# A nanobody against a trigger factor C-terminal domain

The target is a trigger factor C-terminal domain-containing protein from the Parcubacteria group, possibly a single domain of it.

Target sequence: MEDVIATYVAELLTKAGIDALPEEFKKDYLQKLRAEVEQRLGIMALGELDEDGLKKFEQIMRENETPDQKMLLEFFNKEIPDFEAKVKKTLAQFSEEFLSSAAKLMDLKKAE

Starting nanobody (VHH): EVQLVESGGGLVQAGGSLRLSCVASGIDVVVSTLAWYRQPPGNERDWVATIGFLRIEYADSVKGRFTVSRDNAKNTLYLQMNSLEPEDTATYYCWDYDNGIWGQGTLVTVSS

Computed backbone of the complex, before any changes:
């Protein structure tokens, strides 16, 4: 099953023009970027749950030693109004920040 | 300051079980991407498992025997190790992908 976050991050690296870097560096950077995106989504999702939703989330985590991505996404879709739109907004904000930072770095390299 | 402190290691007979803990400070484990690695005596560190907000992944050698979990109230990551084998003997480390920080490690010795 394809990992949506991994796909998003790989496409973002392509947009930033980072494909020219060595494969080992791209692999390490992909993992770091994936972790950061996942963290921002987690912070948004937990912040959007009300008190009842947070109790349900904690119960899911207690009852499922290894809850998978599908289970968690179905839960958030149910409990968070407009969850898909909030995900898109969070990813758009991350893309803007990342691409701006990557462009700034590329400008510094050109000035060399 | 981000710190990771592992504990729970010890001597156990083959077929036995142990639960390792990684107490974190300076981060929130529920939204962090954390991993367990292990370093067998005289060898390189090997990846064991990763837990992020939306994913849990295991090395093939530990699938079905090891389970990673989190306790948000204690800001602690756990590794439940069952059906232990002598080749599981190693120093086990907690790793934080977001900050690039290792814990000090906890030694697990599995006797035959």
């Amino acid at each position: 099953m394809e990992d949506v976050i991994a796909t998003y991050v790989a496409e973002l690296l392509t947009k930033a023009g980072i494909d020219a870097l060595p494969e080992e560096f791209k692999k390490d950077y992909l993992q770091k970027l994936r972790a950061e995106v996942e963290q921002r989504l987690g912070i948004m999702a937990l912040g959007e749950l009300d008190e009842d939703g947070l109790k349900k989330f904690e119960q899911i985590m207690r009852e499922n030693e290894t809850p998978d991505q599908k289970m968690l996404l179905e839960f958030f879709n149910k409990e968070i109004p407009d969850f898909e739109a909030k995900v898109k907004k969070t990813l758009a904000q991350f893309s803007e920040e990342f691409l701006s930072s990557a462009a700034k770095l590329m400008d510094l390299k050109k000035a060399e | 300051e981000v710190q990771l402190v592992e504990s729970g290691g010890g001597l156990v007979q083959a077929g036995g079980s142990l639960r390792l803990s990684c107490v974190a400070s300076g981060i929130d484990v529920v939204v962090s991407t954390l991993a367990w690695y292990r370093q067998p005596p005289g060898n390189e560190r090997d990846w064991v498992a990763t837990i992020g907000f939306l994913r849990i992944e295991y090395a093939d050698s530990v699938k079905g025997r090891f389970t990673v979990s989190r306790d948000n109230a204690k800001n602690t990551l756990y590794l439940q190790m069952n059906s232990l084998e002598p080749e599981d003997t190693a120093t086990y480390y907690c790793w934080d992908y977001d900050n690039g920080i290792w814990g000090q490690g906890t030694l697990v010795t599995v006797s035959s």

The site is mostly helical. The nanobody's CDR1 lays V30, V31 and T33 against target A35, Q39, G42, I43, L46 and F57. In CDR2, F53 and L54 reach a largely hydrophobic surface that includes target L72 and F76, R55 pairs with target E38, and I56 rests on the target's loop at T66.

All structures and binding effects here are computed, not measured. Numbering runs sequentially along each chain, without an antibody scheme. Edits are always in the nanobody, and each design is compared with the parent, meaning the best design so far.

## CDR2 and its surroundings

The first edit is L54F, at a CDR2 leucine that packs against target Q69 and L72. The design outperforms the starting nanobody in silico. The phenylalanine contacts target E38, L41, Q69 and L73, and its backbone hydrogen-bonds to Q69. The larger ring probably spans the space between the target's helices better than leucine does. This design becomes the parent.

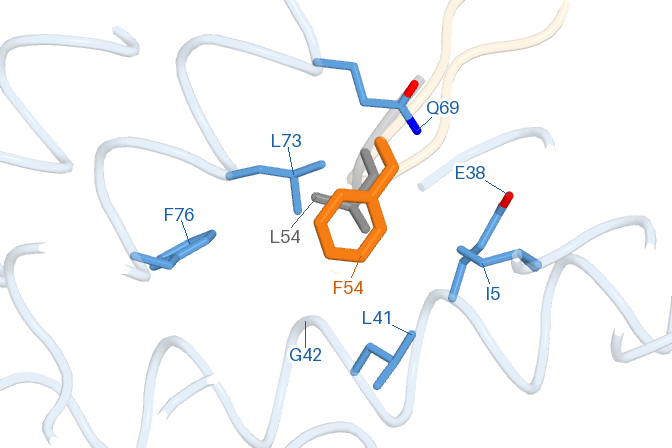
L54F among target E38, L41, Q69 and L73, with the old side chain in gray, the new one in orange and target residues in blue. Dashes in these pictures mark polar contacts in a single prediction; a bond that most other predictions lack is treated as absent in the text.

E57G removes a CDR2 glutamate that lies near a like charge, target E2. Predicted affinity falls, and the model cannot place the nanobody with confidence. Relief of repulsion would suggest the opposite, so that contact does not explain the result. Glycine may leave this end of CDR2 too flexible.

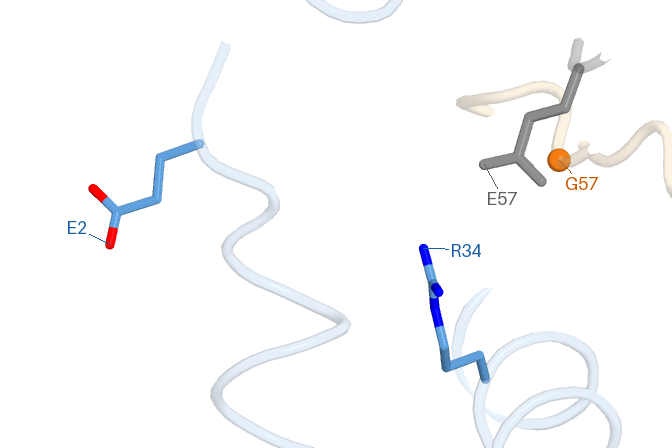
E57G with target E2 and R34.

The next design combines G52S, F54L and G100D. Neither glycine, in CDR2 or CDR3, has a stable target contact, while F54 sits against target E38, L41, Q69 and L73. The modelled interface deteriorates sharply, leaving no reliable pose. Losing the ring probably costs something, but the starting nanobody docks with leucine here, so the glycine replacements may well contribute.

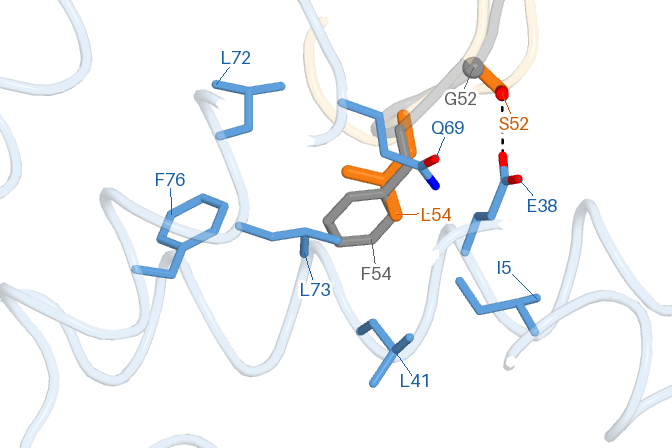
F54L and G52S with target E38, L41, Q69 and L73.

## The aromatic contacts and the neighboring CDR1

Y97Q replaces a CDR3 tyrosine that lies against target Q31. It underperforms badly in silico, with no dependable docking arrangement. Because the edit stands alone, the loss belongs to this position. The ring may offer a broad packing surface, or support CDR3 itself, in a way that flexible glutamine cannot.

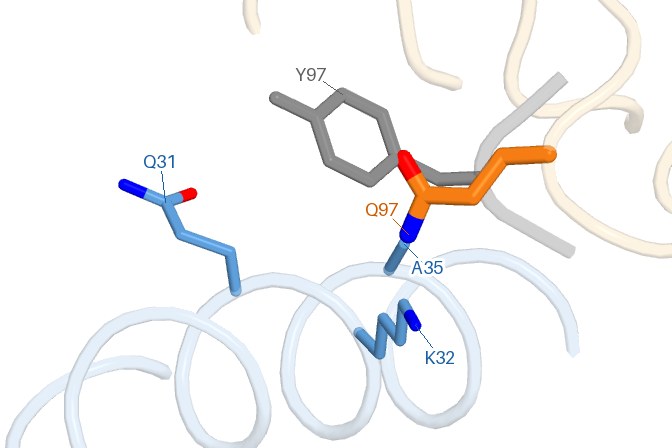
Y97Q with target Q31, K32 and A35.

F53Q changes the CDR2 ring that, in the parent, covers target G42, L46, F57 and F76. Predicted affinity falls steeply, and no convincing pose remains. Target G42 has no side chain, which lets a ring lie close to the helix among hydrophobic neighbors. A polar amide is probably a poor substitute there.

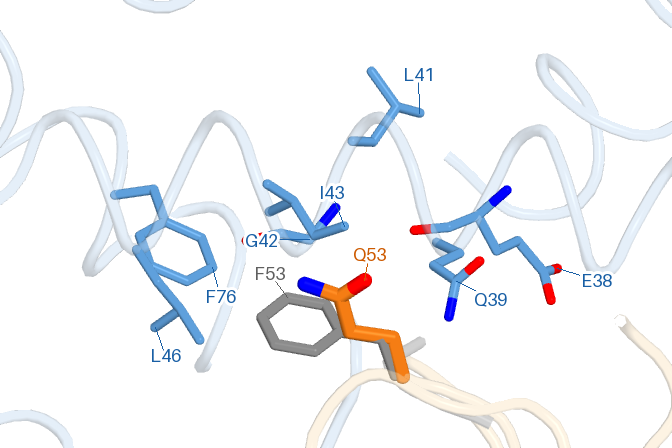
F53Q overlaid on the earlier design's pose, with target G42, L46 and F76.

V31Q, F53D and D98L together alter all three loops. V31 packs against target Q39 and I43, F53 covers the patch around target G42, and D98 only grazes target A35, E36 and Q39. The design does far worse than the parent in silico and has no well-defined pose. Burying aspartate in a hydrophobic patch is a plausible cause, though the edits cannot be separated.

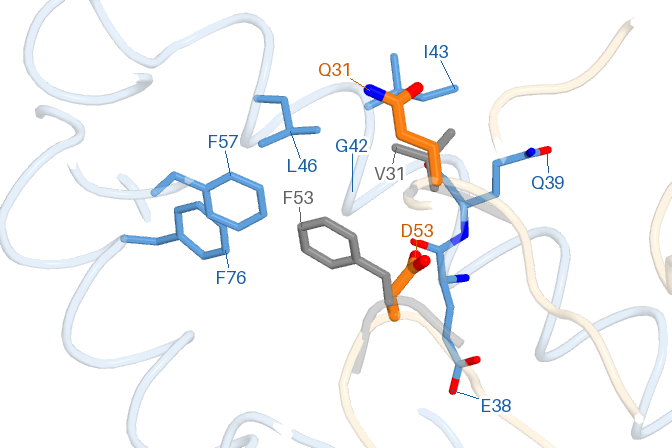
F53D and V31Q overlaid on the earlier design's pose, with target Q39, G42, I43 and F76.

Next come F53W, R55N and D98M. Besides the F53 patch and the light contacts of D98, this involves R55, which forms a salt bridge with target E38 and lies against the like-charged target R34. The modelled interface deteriorates severely, and the placement becomes uncertain. Asparagine cannot keep the salt bridge and tryptophan may crowd the patch, but neither is tested alone.

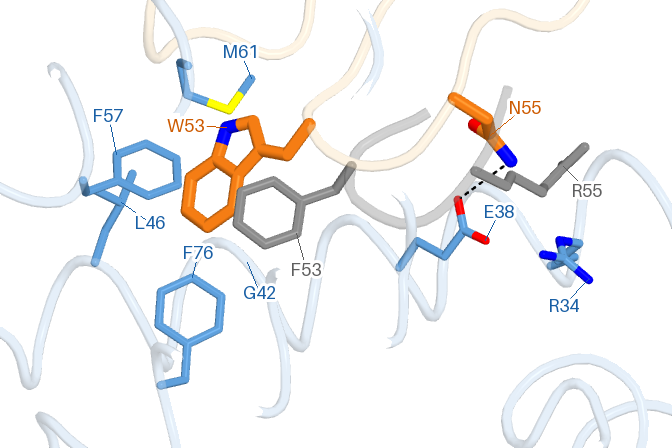
F53W and R55N with target R34, E38, G42 and F76.

Another design joins V30W, F54R and D98Y. V30 touches target F57, F54 lies between target L41 and L73, and D98 skims the helix near target A35. Predicted affinity drops far below the parent's, with no trustworthy pose. A charge among leucines looks unfavorable, although either new aromatic residue could also be too bulky.

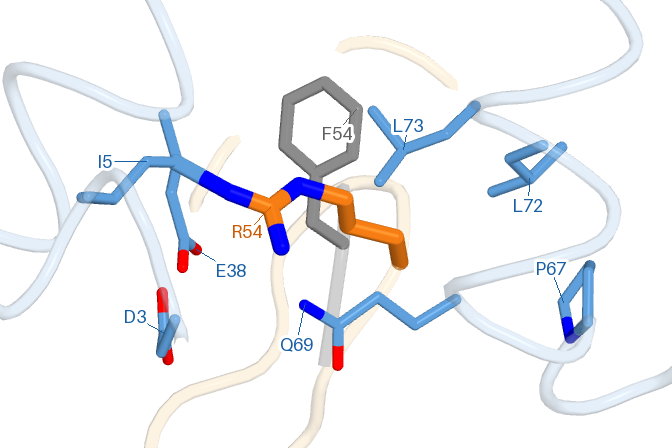
F54R with target I5, E38, Q69, L72 and L73.

V31I, F53Y and D98S act on the valine against target Q39 and I43, the ring over target G42, and the aspartate beside target E36. This combination also underperforms by a wide margin in silico and fails to settle into a pose. The first two edits add only a methyl and a hydroxyl group, which might mean the fit is tight. The contacts do not identify a cause, and D98S may contribute.

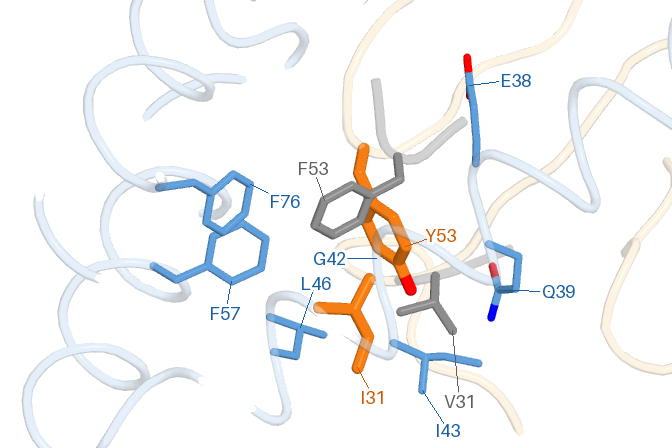
F53Y and V31I with target Q39, G42, I43 and F76.

S32Y, F53W and Y97Q change a CDR1 serine that brushes target Q39, along with the rings against target G42 and Q31. The modelled interface is much poorer, and the nanobody has no secure placement. Y97Q causes a large loss by itself, so this says little about the other edits.

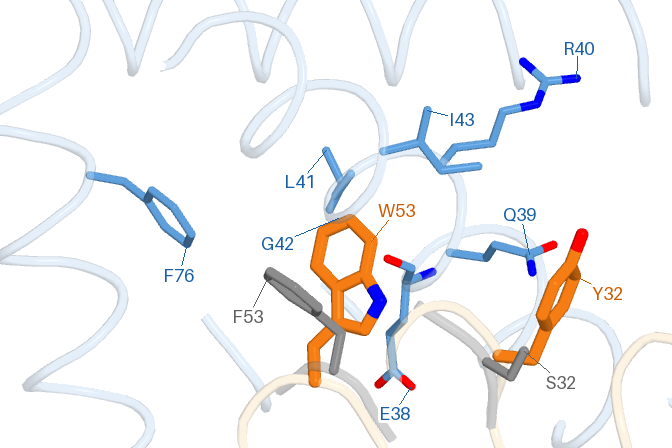
F53W and S32Y overlaid on the earlier design's pose, with target Q39, G42 and F76.

V30P, V31H and F53S replace the valines that meet target F57, Q39 and I43, plus the neighboring CDR2 ring. Predicted affinity falls heavily, again without a credible pose. Much of the nonpolar contact surface changes at once, and proline may also reshape CDR1. The parent still carries only L54F.

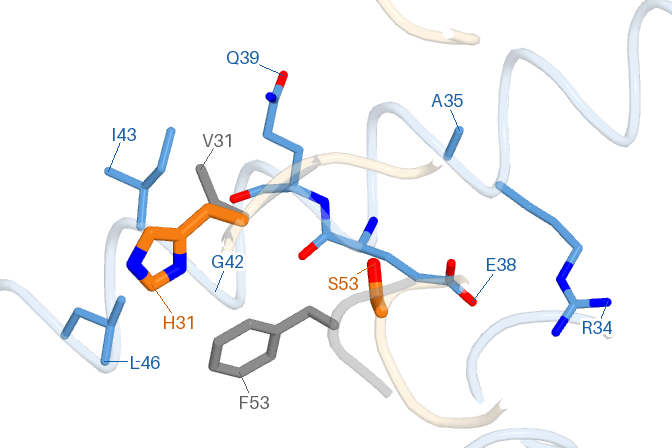
F53S and V31H overlaid on the earlier design's pose, with target Q39, G42, I43 and L46.

## The polar face of the helix

S32T and D98N edit two residues at the margin of the interface. S32 only just reaches target Q39, and D98 lightly contacts target A35, E36 and Q39. The design outperforms the parent by a large margin in silico.

T32 remains marginal, whereas N98 packs against target A35 and Q39 and hydrogen-bonds to the backbone of A35. An amide can donate a hydrogen bond where a carboxylate cannot, and it removes a negative charge near target E36. That makes D98N the likelier contributor, but it is not isolated, and threonine could help by stiffening CDR1. Both edits are carried forward.

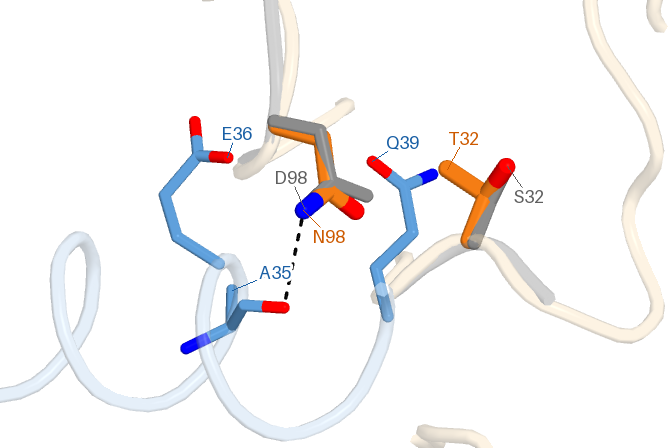
D98N and S32T with target A35, E36 and Q39.

On this parent come G52S, I56V and G100S. G52 grazes target E38, I56 rests on target T66, and G100 has no persistent partner. Predicted affinity rises. S52 hydrogen-bonds to target E38, S100 does the same with target K32, and V56 packs against target T66 and P67.

Elsewhere, F54 gains a backbone-to-backbone hydrogen bond with target Q69. V31 loses its packing on target Q39, R55 loses its packing on target E38 but keeps the salt bridge, and E57 gives up a salt bridge that the parent makes with target R34. Small hydroxyl groups seem to suit these charged target residues, though the credit is shared. G52S also appeared in the earlier loss with F54L and G100D, so it is at least tolerated in the right context. All three edits enter the parent.

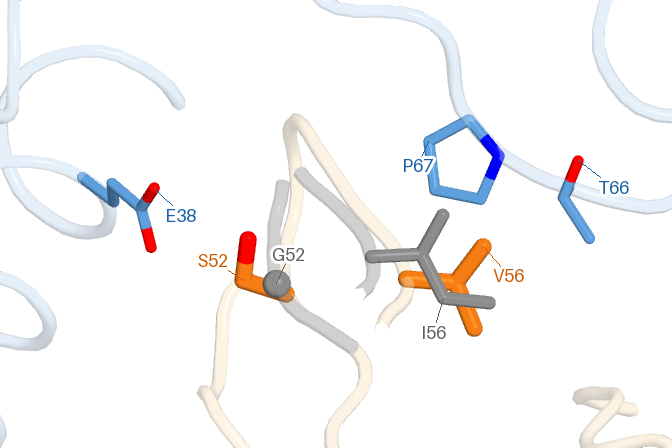
I56V and G52S with target E38, T66 and P67.

## The pocket and rim around CDR2

F54T shortens a side chain that now contacts target I5, E38, L41, Q69, L72 and L73. The modelled interface deteriorates. Threonine keeps contact with target I5 and E38 and hydrogen-bonds to E38, but loses the leucines and the backbone bond to Q69.

The surroundings shift too. Nanobody V31 picks up target Q39 and G42, and nanobody S69 meets target E65, while I51, F53 and Y97 lose target P67, F57 and A35, respectively. The new contacts apparently do not make up for an underfilled pocket.

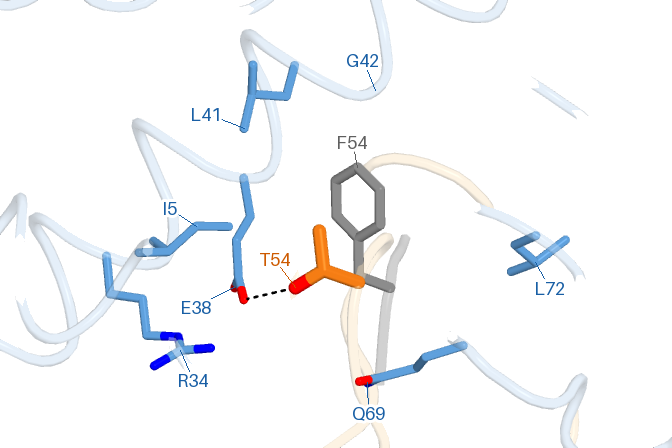
F54T with target I5, E38, L41 and L72.

F54W puts a larger ring into the same pocket, where phenylalanine meets the target's leucines and bonds to target Q69. Predicted affinity is essentially unchanged. Tryptophan packs against target E38, L41, G42, L72, L73 and F76 and hydrogen-bonds to the backbone of E38, while giving up target I5 and Q69. The gains and losses seem to cancel, and the parent keeps phenylalanine.

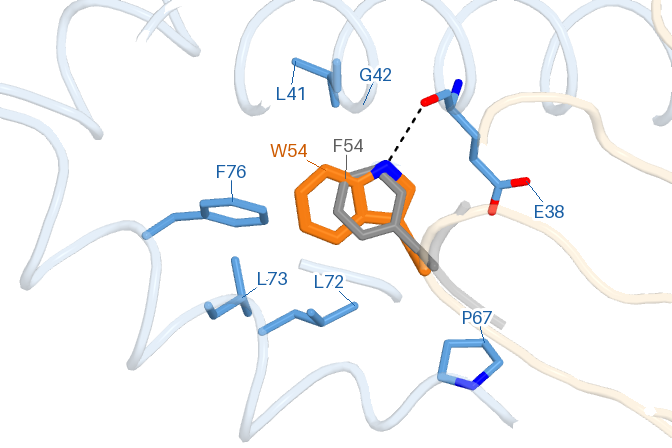
F54W with target E38, L41, G42, L72, L73 and F76.

F54R, this time alone, replaces the ring lying among target I5, L41, L72 and L73. It underperforms drastically in silico, and no pose is convincing. Although target E38 offers a possible partner, the pocket appears to need nonpolar bulk. That reading fits the series: the aromatic rings do best, leucine and threonine fall short of phenylalanine, and arginine is poorly accommodated.

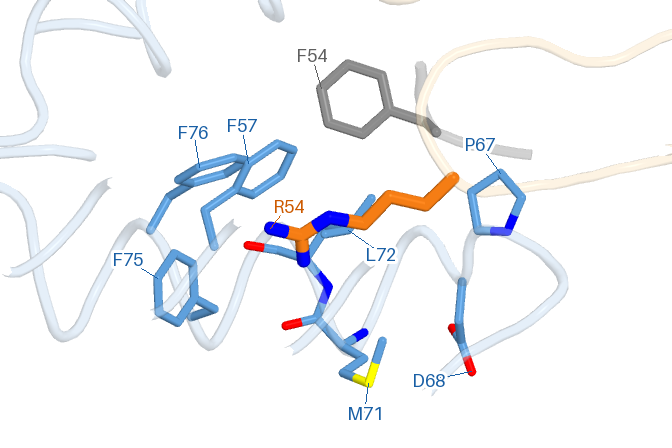
F54R overlaid on the earlier design's pose, with target P67, D68, L72 and F76.

F53N, R55L and V56M alter the ring over target G42, L46, F57 and F76, the salt bridge to target E38, and the contact with target T66 and P67. The modelled interface deteriorates greatly, and docking is no longer reliable. Removing both the ring and the charge pair is a likely reason, though their shares are unknown.

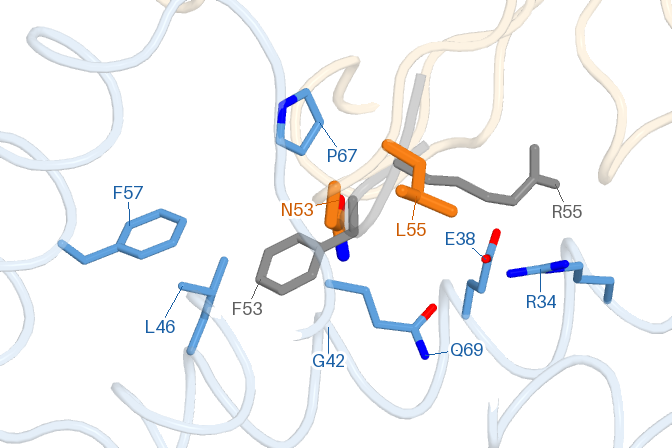
F53N and R55L overlaid on the earlier design's pose, with target R34, E38, G42 and L46.

## The whole interface

The best design carries S32T, G52S, L54F, I56V, D98N and G100S. It far outperforms the starting nanobody in silico, and its interface is predicted with confidence.

Final nanobody: EVQLVESGGGLVQAGGSLRLSCVASGIDVVVTTLAWYRQPPGNERDWVATISFFRVEYADSVKGRFTVSRDNAKNTLYLQMNSLEPEDTATYYCWDYNNSIWGQGTLVTVSS

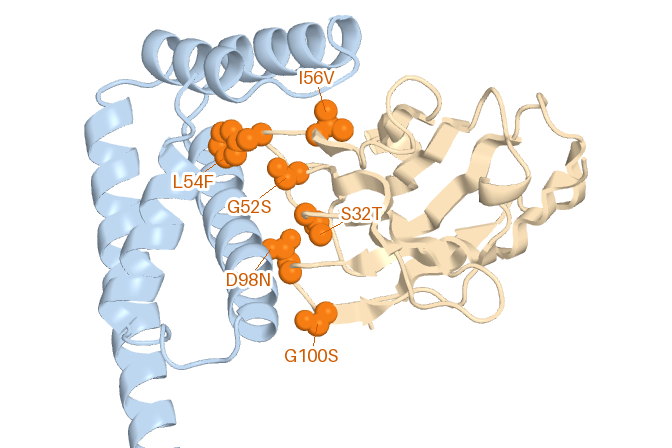
The final complex, with the target in pale blue, the nanobody in pale orange and side chains that differ from the start as orange spheres.

The predictions favor adjacent aromatic residues in CDR2. Nanobody F53 covers target G42, L46, F57 and F76, and every design that replaces it loses heavily, though only glutamine is tested alone. Position 54 needs a large ring against target L41, L72 and L73, with phenylalanine and tryptophan about equal. In CDR3, Y97 is worth keeping against target Q31 and A35.

Around this core, the models favor compact polar groups: nanobody S52 at target E38, N98 at the backbone of target A35, and S100 at target K32, with R55 retaining its salt bridge to target E38. Nanobody V31, T33, I51 and V56 supply packing against target I43, A35, P67 and T66. Support for these individual choices is weaker, since it comes from contacts and combined edits.

The predictions argue against polar or charged replacements for the nanobody's rings at 53 and 54, glutamine at 97 and glycine at 57. They favor preserving the hydrophobic core and adding short hydrogen-bonding side chains at its edge.